Student: Which surface of the target does this binder cover? The target is RsmD, a 16S rRNA (guanine(966)-N(2))-methyltransferase from Bacteroidota, and the design is a 65-residue minibinder.

Target sequence: MRIIGGEFGGRRFNPPANIPARPTTELAKEALFNILSNSIDLEDIKTLDLFSGTGSITYELVSRGAGMVTAIEKDEKSFAFIKKMATDLKIIDRTTIIRGDVFKFLKQCTAQFDLIFADPPYALANIDELPKLVFEKNLLVPGGIFVMEHGNRNNYEKHPNFSRSKNYGTSLFTIFTAPNNITE

Starting binder sequence: NEEELEQQAEILREYLRGLRREFRELDEAGKLDEDERRQFRNDIRYNERQYERVRERLREVRARQ

The predicted pose of the binder on its target:
Amino acid sequence: MRIIGGEFGGRRFNPPANIPARPTTELAKEALFNILSNSIDLEDIKTLDLFSGTGSITYELVSRGAGMVTAIEKDEKSFAFIKKMATDLKIIDRTTIIRGDVFKFLKQCTAQFDLIFADPPYALANIDELPKLVFEKNLLVPGGIFVMEHGNRNNYEKHPNFSRSKNYGTSLFTIFTAPNNITE
Amino acid sequence: NEEELEQQAEILREYLRGLRREFRELDEAGKLDEDERRQFRNDIRYNERQYERVRERLREVRARQ
Repeated sequence: MRIIGGEFGGRRFNPPANIPARPTTELAKEALFNILSNSIDLEDIKTLDLFSGTGSITYELVSRGAGMVTAIEKDEKSFAFIKKMATDLKIIDRTTIIRGDVFKFLKQCTAQFDLIFADPPYALANIDELPKLVFEKNLLVPGGIFVMEHGNRNNYEKHPNFSRSKNYGTSLFTIFTAPNNITE
Repeated sequence: NEEELEQQAEILREYLRGLRREFRELDEAGKLDEDERRQFRNDIRYNERQYERVRERLREVRARQ
């Protein structure tokens, strides 16, 4: 696996084989960040990485200049790997790594973020609750972006905050945007 | 850096407060088996360790001012 752009661009990392996370391809991650860079300035933004897995998105966000990245991961082995990588990259002070359930975190969270990314297991029964919680809890700043990676069985085109979807093989990225409160 | 450490501490404190409340309520209601109880304790312990490290870093930064 590789960090693609920014400060750590070209750096490789090798998660243990026993991590139960689906790896995001380098191609899919590159395409996602090209879209994000055209939509939002990544420098110094506050971000949330839900179902962080191997931490691939967290490392990429920090590498591209994000301010604070909060990563939520329930699996002990994935959590331990993310902590080790944050130490090795010397980014501990730019990351908040929480071992916990994503839905429990979202229900309790009162902070707002510029960007929220979620890569839930495709078989997750309550996957549709993710966009619902993000917007009902007002977890995005005005103009903030929520990105969800999911399979072909889910479709969010009718969601009020839907912006667009991109297909990268077996994965879709659906992008949602929070309204901009300055337009009057 | 101090502002970022304060944000980290607040996020962790908020999550821990909610996690402890949920554990207490479910345990008192008799709704947790031994595996679930162990999972709650492990989650609390790991997040407490991170919170304490952030608090220590914050104290160090404040002491240099």

Tutor: It covers the edge of a sheet and the neighbouring helices and loops. The binder's first helix lies over target Met68, Ile98, Lys104 and Phe105, while its second follows the strand bearing Ile97 and Arg99. Every structure and binding verdict here comes from computation, not experiment.

Student: Does the substitution Gln8His make the binder less effective?

Tutor: No, it is predicted to be about equally effective, so we keep the starting design. In the first helix, Gln8 packs against target Met68 and hydrogen-bonds to the backbone of Ile92 and Thr95. Histidine keeps Met68, rests on Thr95 and Thr96, and bonds to Thr96 instead, apparently an even trade.

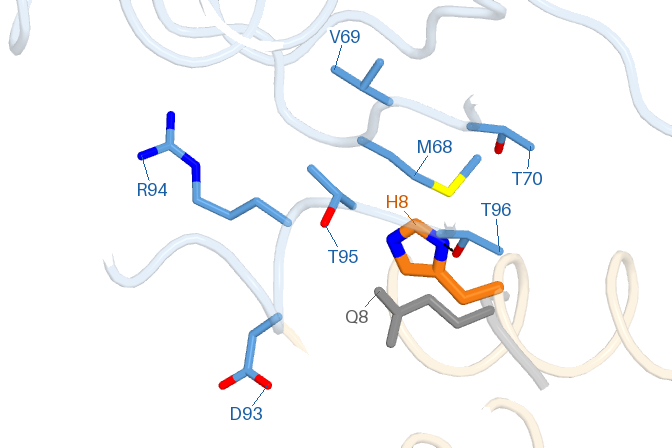
Gln8His is shown with the old side chain gray, the new one orange and target residues blue, including Met68, Thr95 and Thr96. Throughout, dashed lines are the polar contacts of just the one model drawn; the discussion ignores those that don't recur across predictions.

Student: How does predicted affinity change with Gln8Glu?

Tutor: It holds steady. Glutamate also lies against target Met68, and it accepts hydrogen bonds from Thr70 and Thr96. The site seems to accommodate different polar groups, but we stay with glutamine.

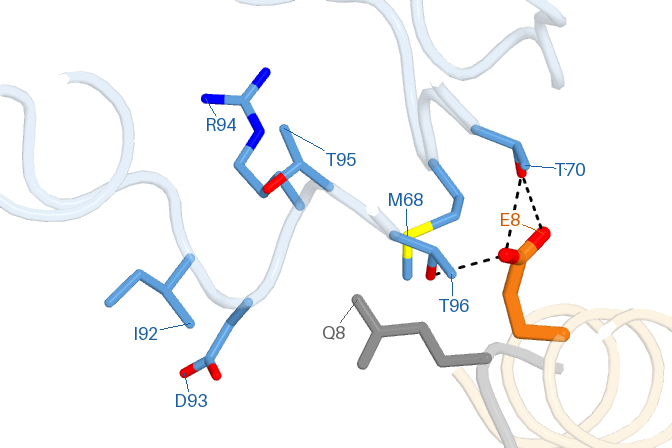
Gln8Glu is shown with target Met68, Thr70 and Thr96.

Student: If a Gln50Ile variant were built, would it beat the best design so far?

Tutor: Probably not; they come out even in the prediction. Gln50, in the second helix, touches target Ile97 and hydrogen-bonds to its backbone. Isoleucine cannot make that bond, but its hydrophobic contact with target Phe79 may compensate.

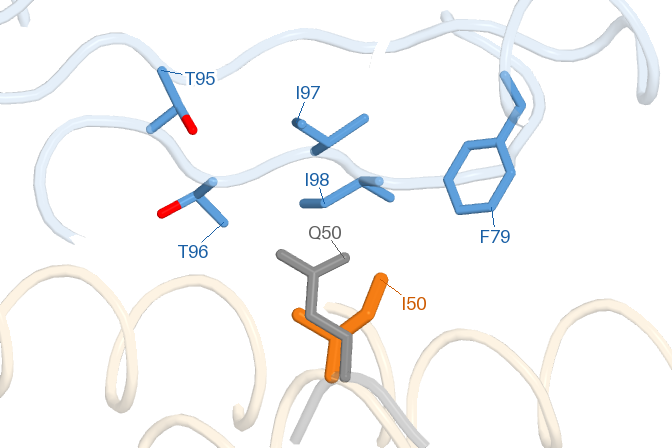
Gln50Ile is shown with target Phe79 and Ile97.

Student: Would the binder do better or worse with Gln8Asn and Glu22Gly together?

Tutor: Worse, apparently, and the modelled complex has no reliable arrangement. Asparagine may be too short to reach Gln8's partners. Glycine removes the first helix's salt bridge from Glu22 to target Lys104 and could loosen the helix. Either might be responsible.

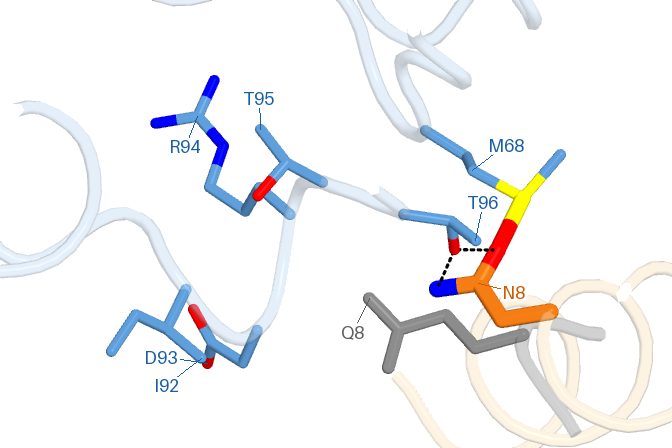
Gln8Asn is shown with target Met68, Ile92 and Thr95.

Student: Before I order Leu12Arg, does it hurt binding?

Tutor: No, it is predicted to be essentially neutral. Leu12, in the first helix, sits on target Thr96 and Ile98, and arginine keeps only Thr96. Binder Tyr46 and Asn47 also lose contact with target Arg99. The contacts don't explain why this costs so little, and we keep leucine.

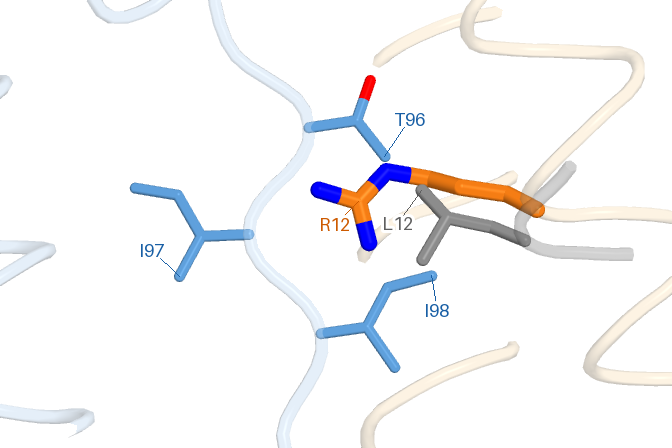
Leu12Arg is shown with target Thr96, Ile97 and Ile98.

Student: Does combining Gln7Arg with Tyr46His make the binder less effective?

Tutor: No, it is predicted to be far more effective, and this becomes the best design so far. In the first helix, Gln7 only grazes target Lys46 and Met68. The longer arginine lies against Lys46 and Phe113 and hydrogen-bonds to the backbone of Gln112.

In the second helix, binder Tyr46 bonds to target Glu76 and rests on Arg99. Histidine gives up Glu76, but fits against Phe79 and Arg99 and bonds to the latter. Both changes plausibly help, though their shares cannot be separated.

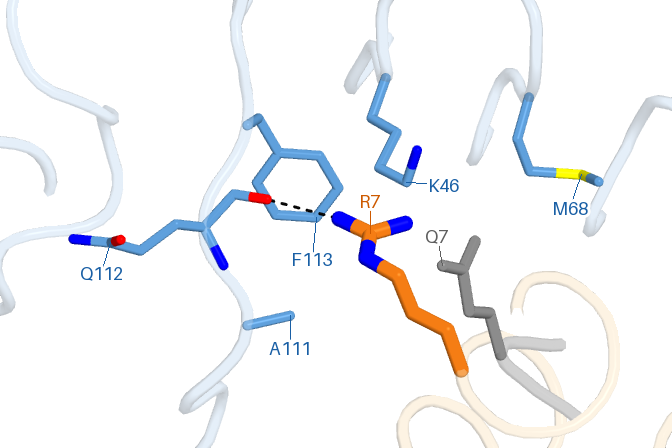
Gln7Arg is shown with target Lys46, Gln112 and Phe113.

Student: What happens to predicted affinity with Tyr15Gly plus Asp43Leu?

Tutor: It falls sharply, and the binder finds no dependable placement. Tyr15, in the first helix, covers target Ile98, Gly100, Lys104 and Phe105, and glycine would leave that patch bare. Leucine removes the second helix's salt bridge from Asp43 to target Arg99. Both losses could matter.

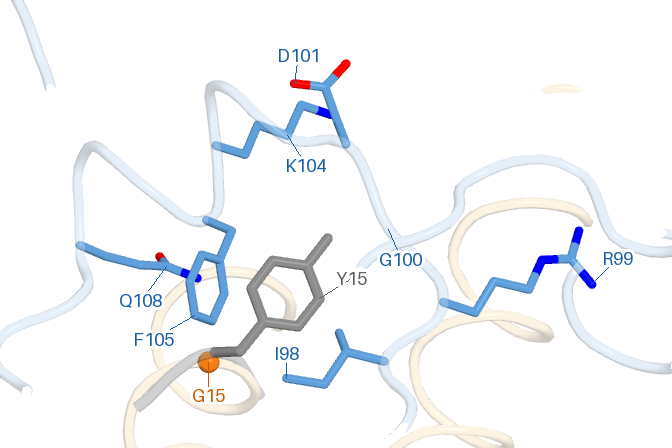
Tyr15Gly is laid onto the earlier design's pose, with target Ile98, Gly100, Lys104 and Phe105.

Student: Would a Tyr15Phe variant beat the best design so far?

Tutor: Most likely, yes; predicted binding improves, and we carry it forward. Phenylalanine covers the same patch, giving up only the hydrogen bond to the backbone of target Asp101. The ring seems to be what counts, and the hydroxyl may not repay the cost of shedding its water.

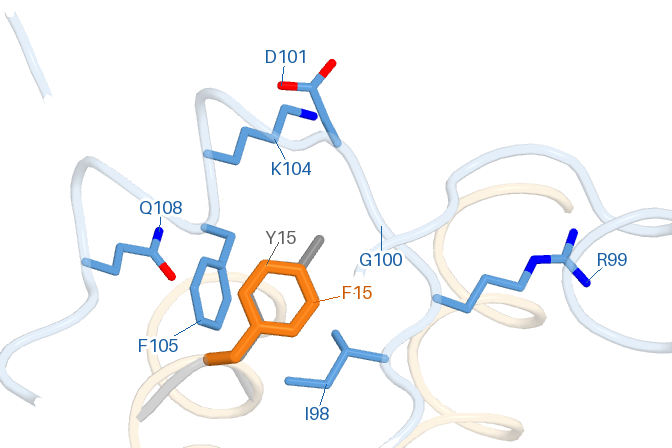
Tyr15Phe is shown with target Ile98, Gly100, Asp101, Lys104 and Phe105.

Student: Would binding be better or worse after Ile11Arg?

Tutor: Far worse, according to the prediction. Ile11, in the first helix, nestles against target Phe105, Ala111 and Phe113. Arginine merely brushes that area, and despite some new contacts elsewhere, binder Arg7, Gln8 and Arg53 lose hydrogen bonds. A long, charged side chain probably fits this hydrophobic spot poorly and shifts the binder.

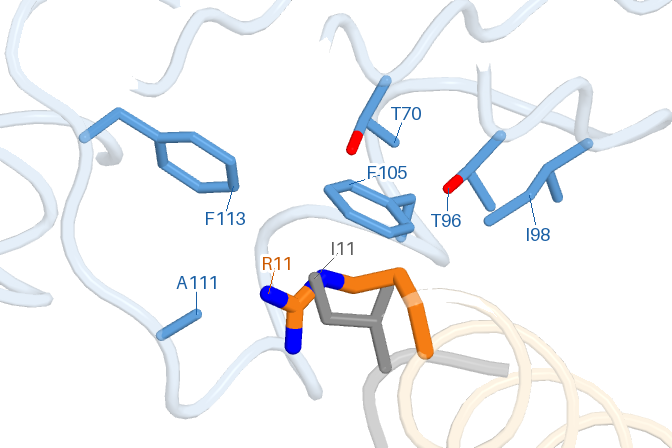
Ile11Arg is shown with target Phe105, Ala111 and Phe113.

Student: Before Arg7Lys with Gln50Tyr goes on the order sheet, does that pair hurt binding?

Tutor: Yes, predicted binding suffers badly, with no trustworthy docking arrangement. Lysine keeps the charge but may not reproduce arginine's bond to the backbone of target Gln112. Tyrosine may be too bulky beside target Ile97. We cannot tell which matters more.

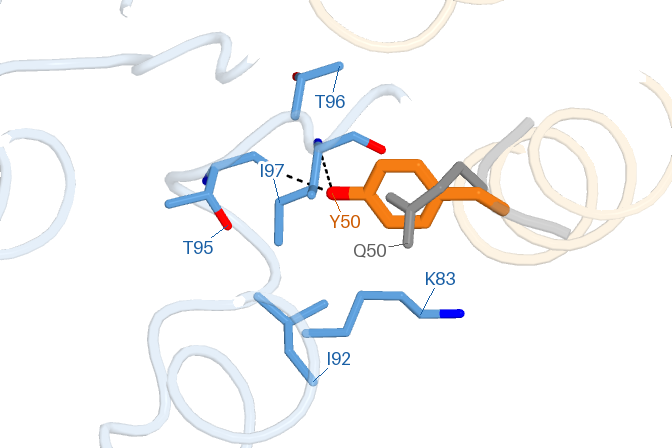
Gln50Tyr is shown with target Lys83, Ile92 and Ile97.

Student: Does Gln39Asp make the binder less effective?

Tutor: No, it is expected to be about as effective, and we don't adopt it. Gln39, in the second helix, hardly reaches target Arg99. Aspartate forms salt bridges with Lys74 and Arg99, and binder Asp43 also pairs with Lys74. Water may compete well for these charges at the rim.

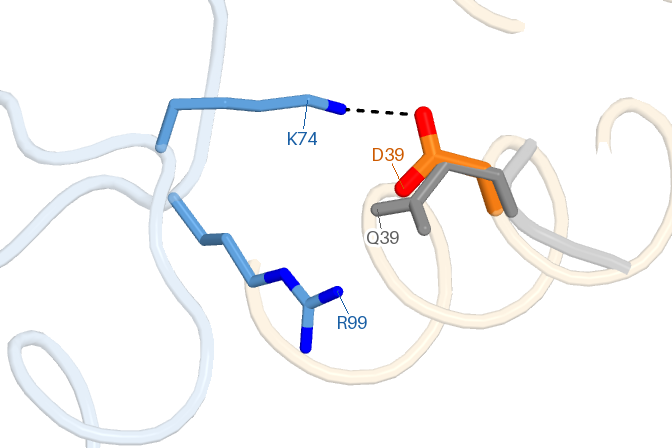
Gln39Asp is shown with target Lys74 and Arg99.

Student: Describe the change in predicted affinity with Gly18Ser.

Tutor: It rises, making this the best design so far. Gly18, in the first helix, scarcely meets target Gln108, whereas serine packs against it. Binder Phe15 now reaches Gln108 too, Glu4 pairs with target Lys46, and Gln50 regains its bond to the Ile97 backbone, although Glu14 loses some contact with target Thr110. Serine may fill a small gap and steady the helix.

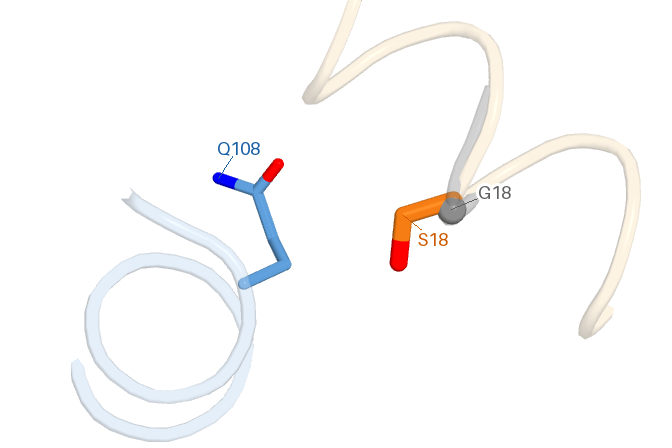
Gly18Ser is shown with target Gln108.

Student: With Ser18 in place, would a Gln39Asp variant beat the best design so far?

Tutor: Probably not; they are predicted to be even. Aspartate replaces the faint touch on target Arg99 with a salt bridge to Lys74, while binder Asp43 stops packing on Arg99. Again the added charge brings no clear benefit, so glutamine stays.

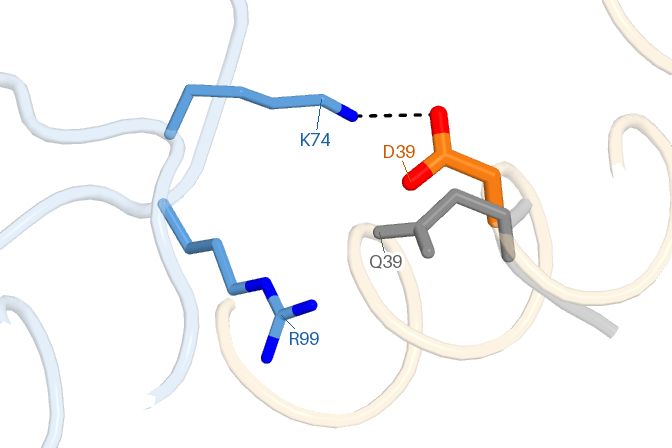
Gln39Asp is shown with target Lys74 and Arg99.

Student: Would the binder do better or worse with Phe40Tyr?

Tutor: Neither; predicted binding is similar. Phe40, in the second helix, only skims target Lys104, and tyrosine's hydroxyl adds a hydrogen bond to it. A bond to a flexible surface lysine is probably worth little, and we keep phenylalanine.

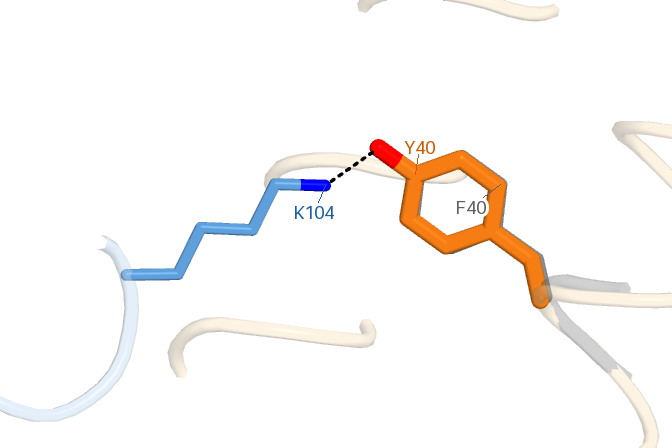
Phe40Tyr is shown with target Lys104.

Student: Before I order Asp33Thr, does it hurt binding?

Tutor: No, the prediction is essentially neutral. This position is in the binder's loop, where neither side chain makes lasting contact with the target. Aspartate stays.

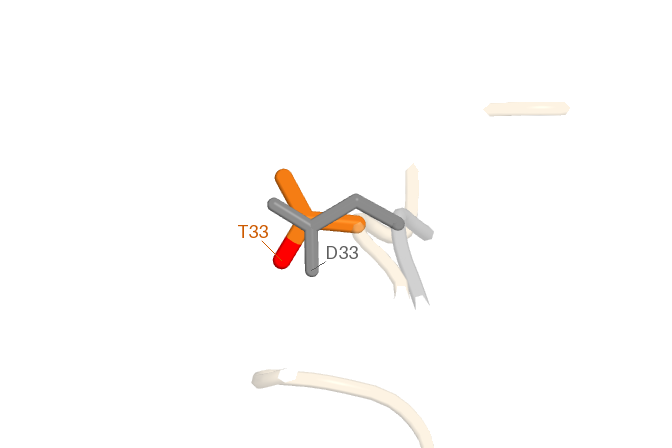
Asp33Thr is shown with no target residue close enough to draw.

Student: Does Phe15Ile make the binder less effective?

Tutor: Yes, it is predicted to be much less effective, with no convincing bound position. Phe15 spans target Ile98, Gly100, Lys104, Phe105 and Gln108. Isoleucine is hydrophobic too, but smaller and branched. Since both tyrosine and phenylalanine fit here, the patch seems to need a broad, flat ring.

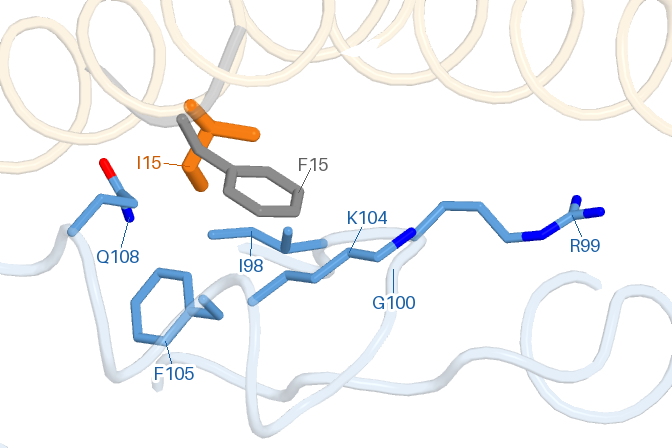
Phe15Ile is laid onto the earlier design's pose, with target Ile98, Lys104, Phe105 and Gln108.

Student: How does predicted affinity respond to Gln8Leu with Gln50Val?

Tutor: It falls. Leucine packs against target Met68 and Thr96 but cannot make the hydrogen bonds Gln8 now forms with Thr70 and Thr96. Valine loses the bond to the Ile97 backbone and hardly reaches that strand. Binder His46 picks up a bond there, but Glu4, Leu12 and Phe15 lose contacts. Lost polar pairing may explain the drop, though isoleucine is tolerated at position 50 and neither substitution is isolated.

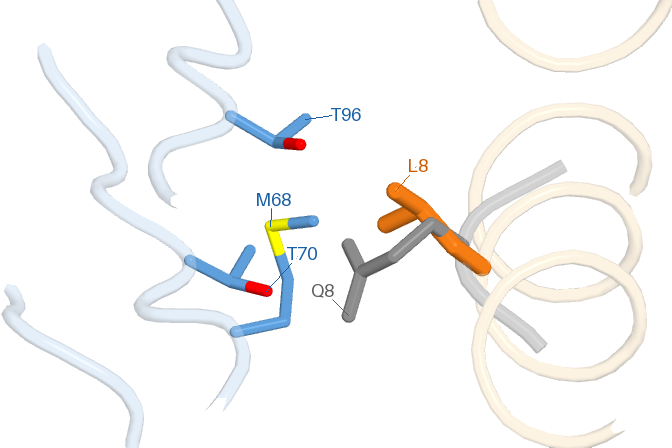
Gln8Leu is shown with target Met68, Thr70 and Thr96.

Student: Which design is best overall?

Tutor: The one carrying Gln7Arg, Tyr15Phe, Gly18Ser and Tyr46His. It is predicted to bind far better than the start, with a confidently modelled interface.

Final binder sequence: NEEELERQAEILREFLRSLRREFRELDEAGKLDEDERRQFRNDIRHNERQYERVRERLREVRARQ

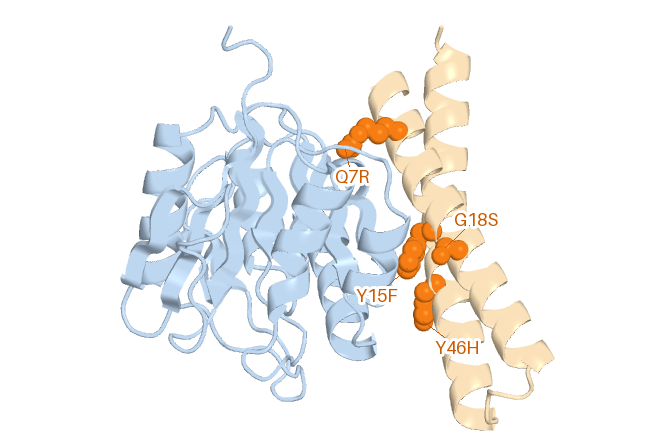
The final complex shows the target in pale blue and the binder in pale orange, with side chains that differ from the start as orange spheres.

Student: So what does this target want from a binder?

Tutor: The predictions favor a hydrophobic centre on the first helix: Ile11 against target Phe105 and Ala111, and an aromatic ring at position 15, preferably phenylalanine, over target Ile98 through Phe105. Beside them, a small serine at 18 meets target Gln108. Arg7 and His46 are favored as a pair, reaching the target's Gln112 backbone and its Phe79 and Arg99, respectively.

Around that centre, position 8 accepts glutamine, histidine or glutamate, and position 50 glutamine or isoleucine. Binder Glu22 and Asp43 pair with target Lys104 and Arg99, and seem worth keeping, though neither is changed alone.

The predictions argue against arginine at 11 and against losing the ring at 15. They also disfavor the pairs Gln8Asn with Glu22Gly, Arg7Lys with Gln50Tyr, and Gln8Leu with Gln50Val. Extra polar contacts from positions 39 and 40 offer little predicted gain.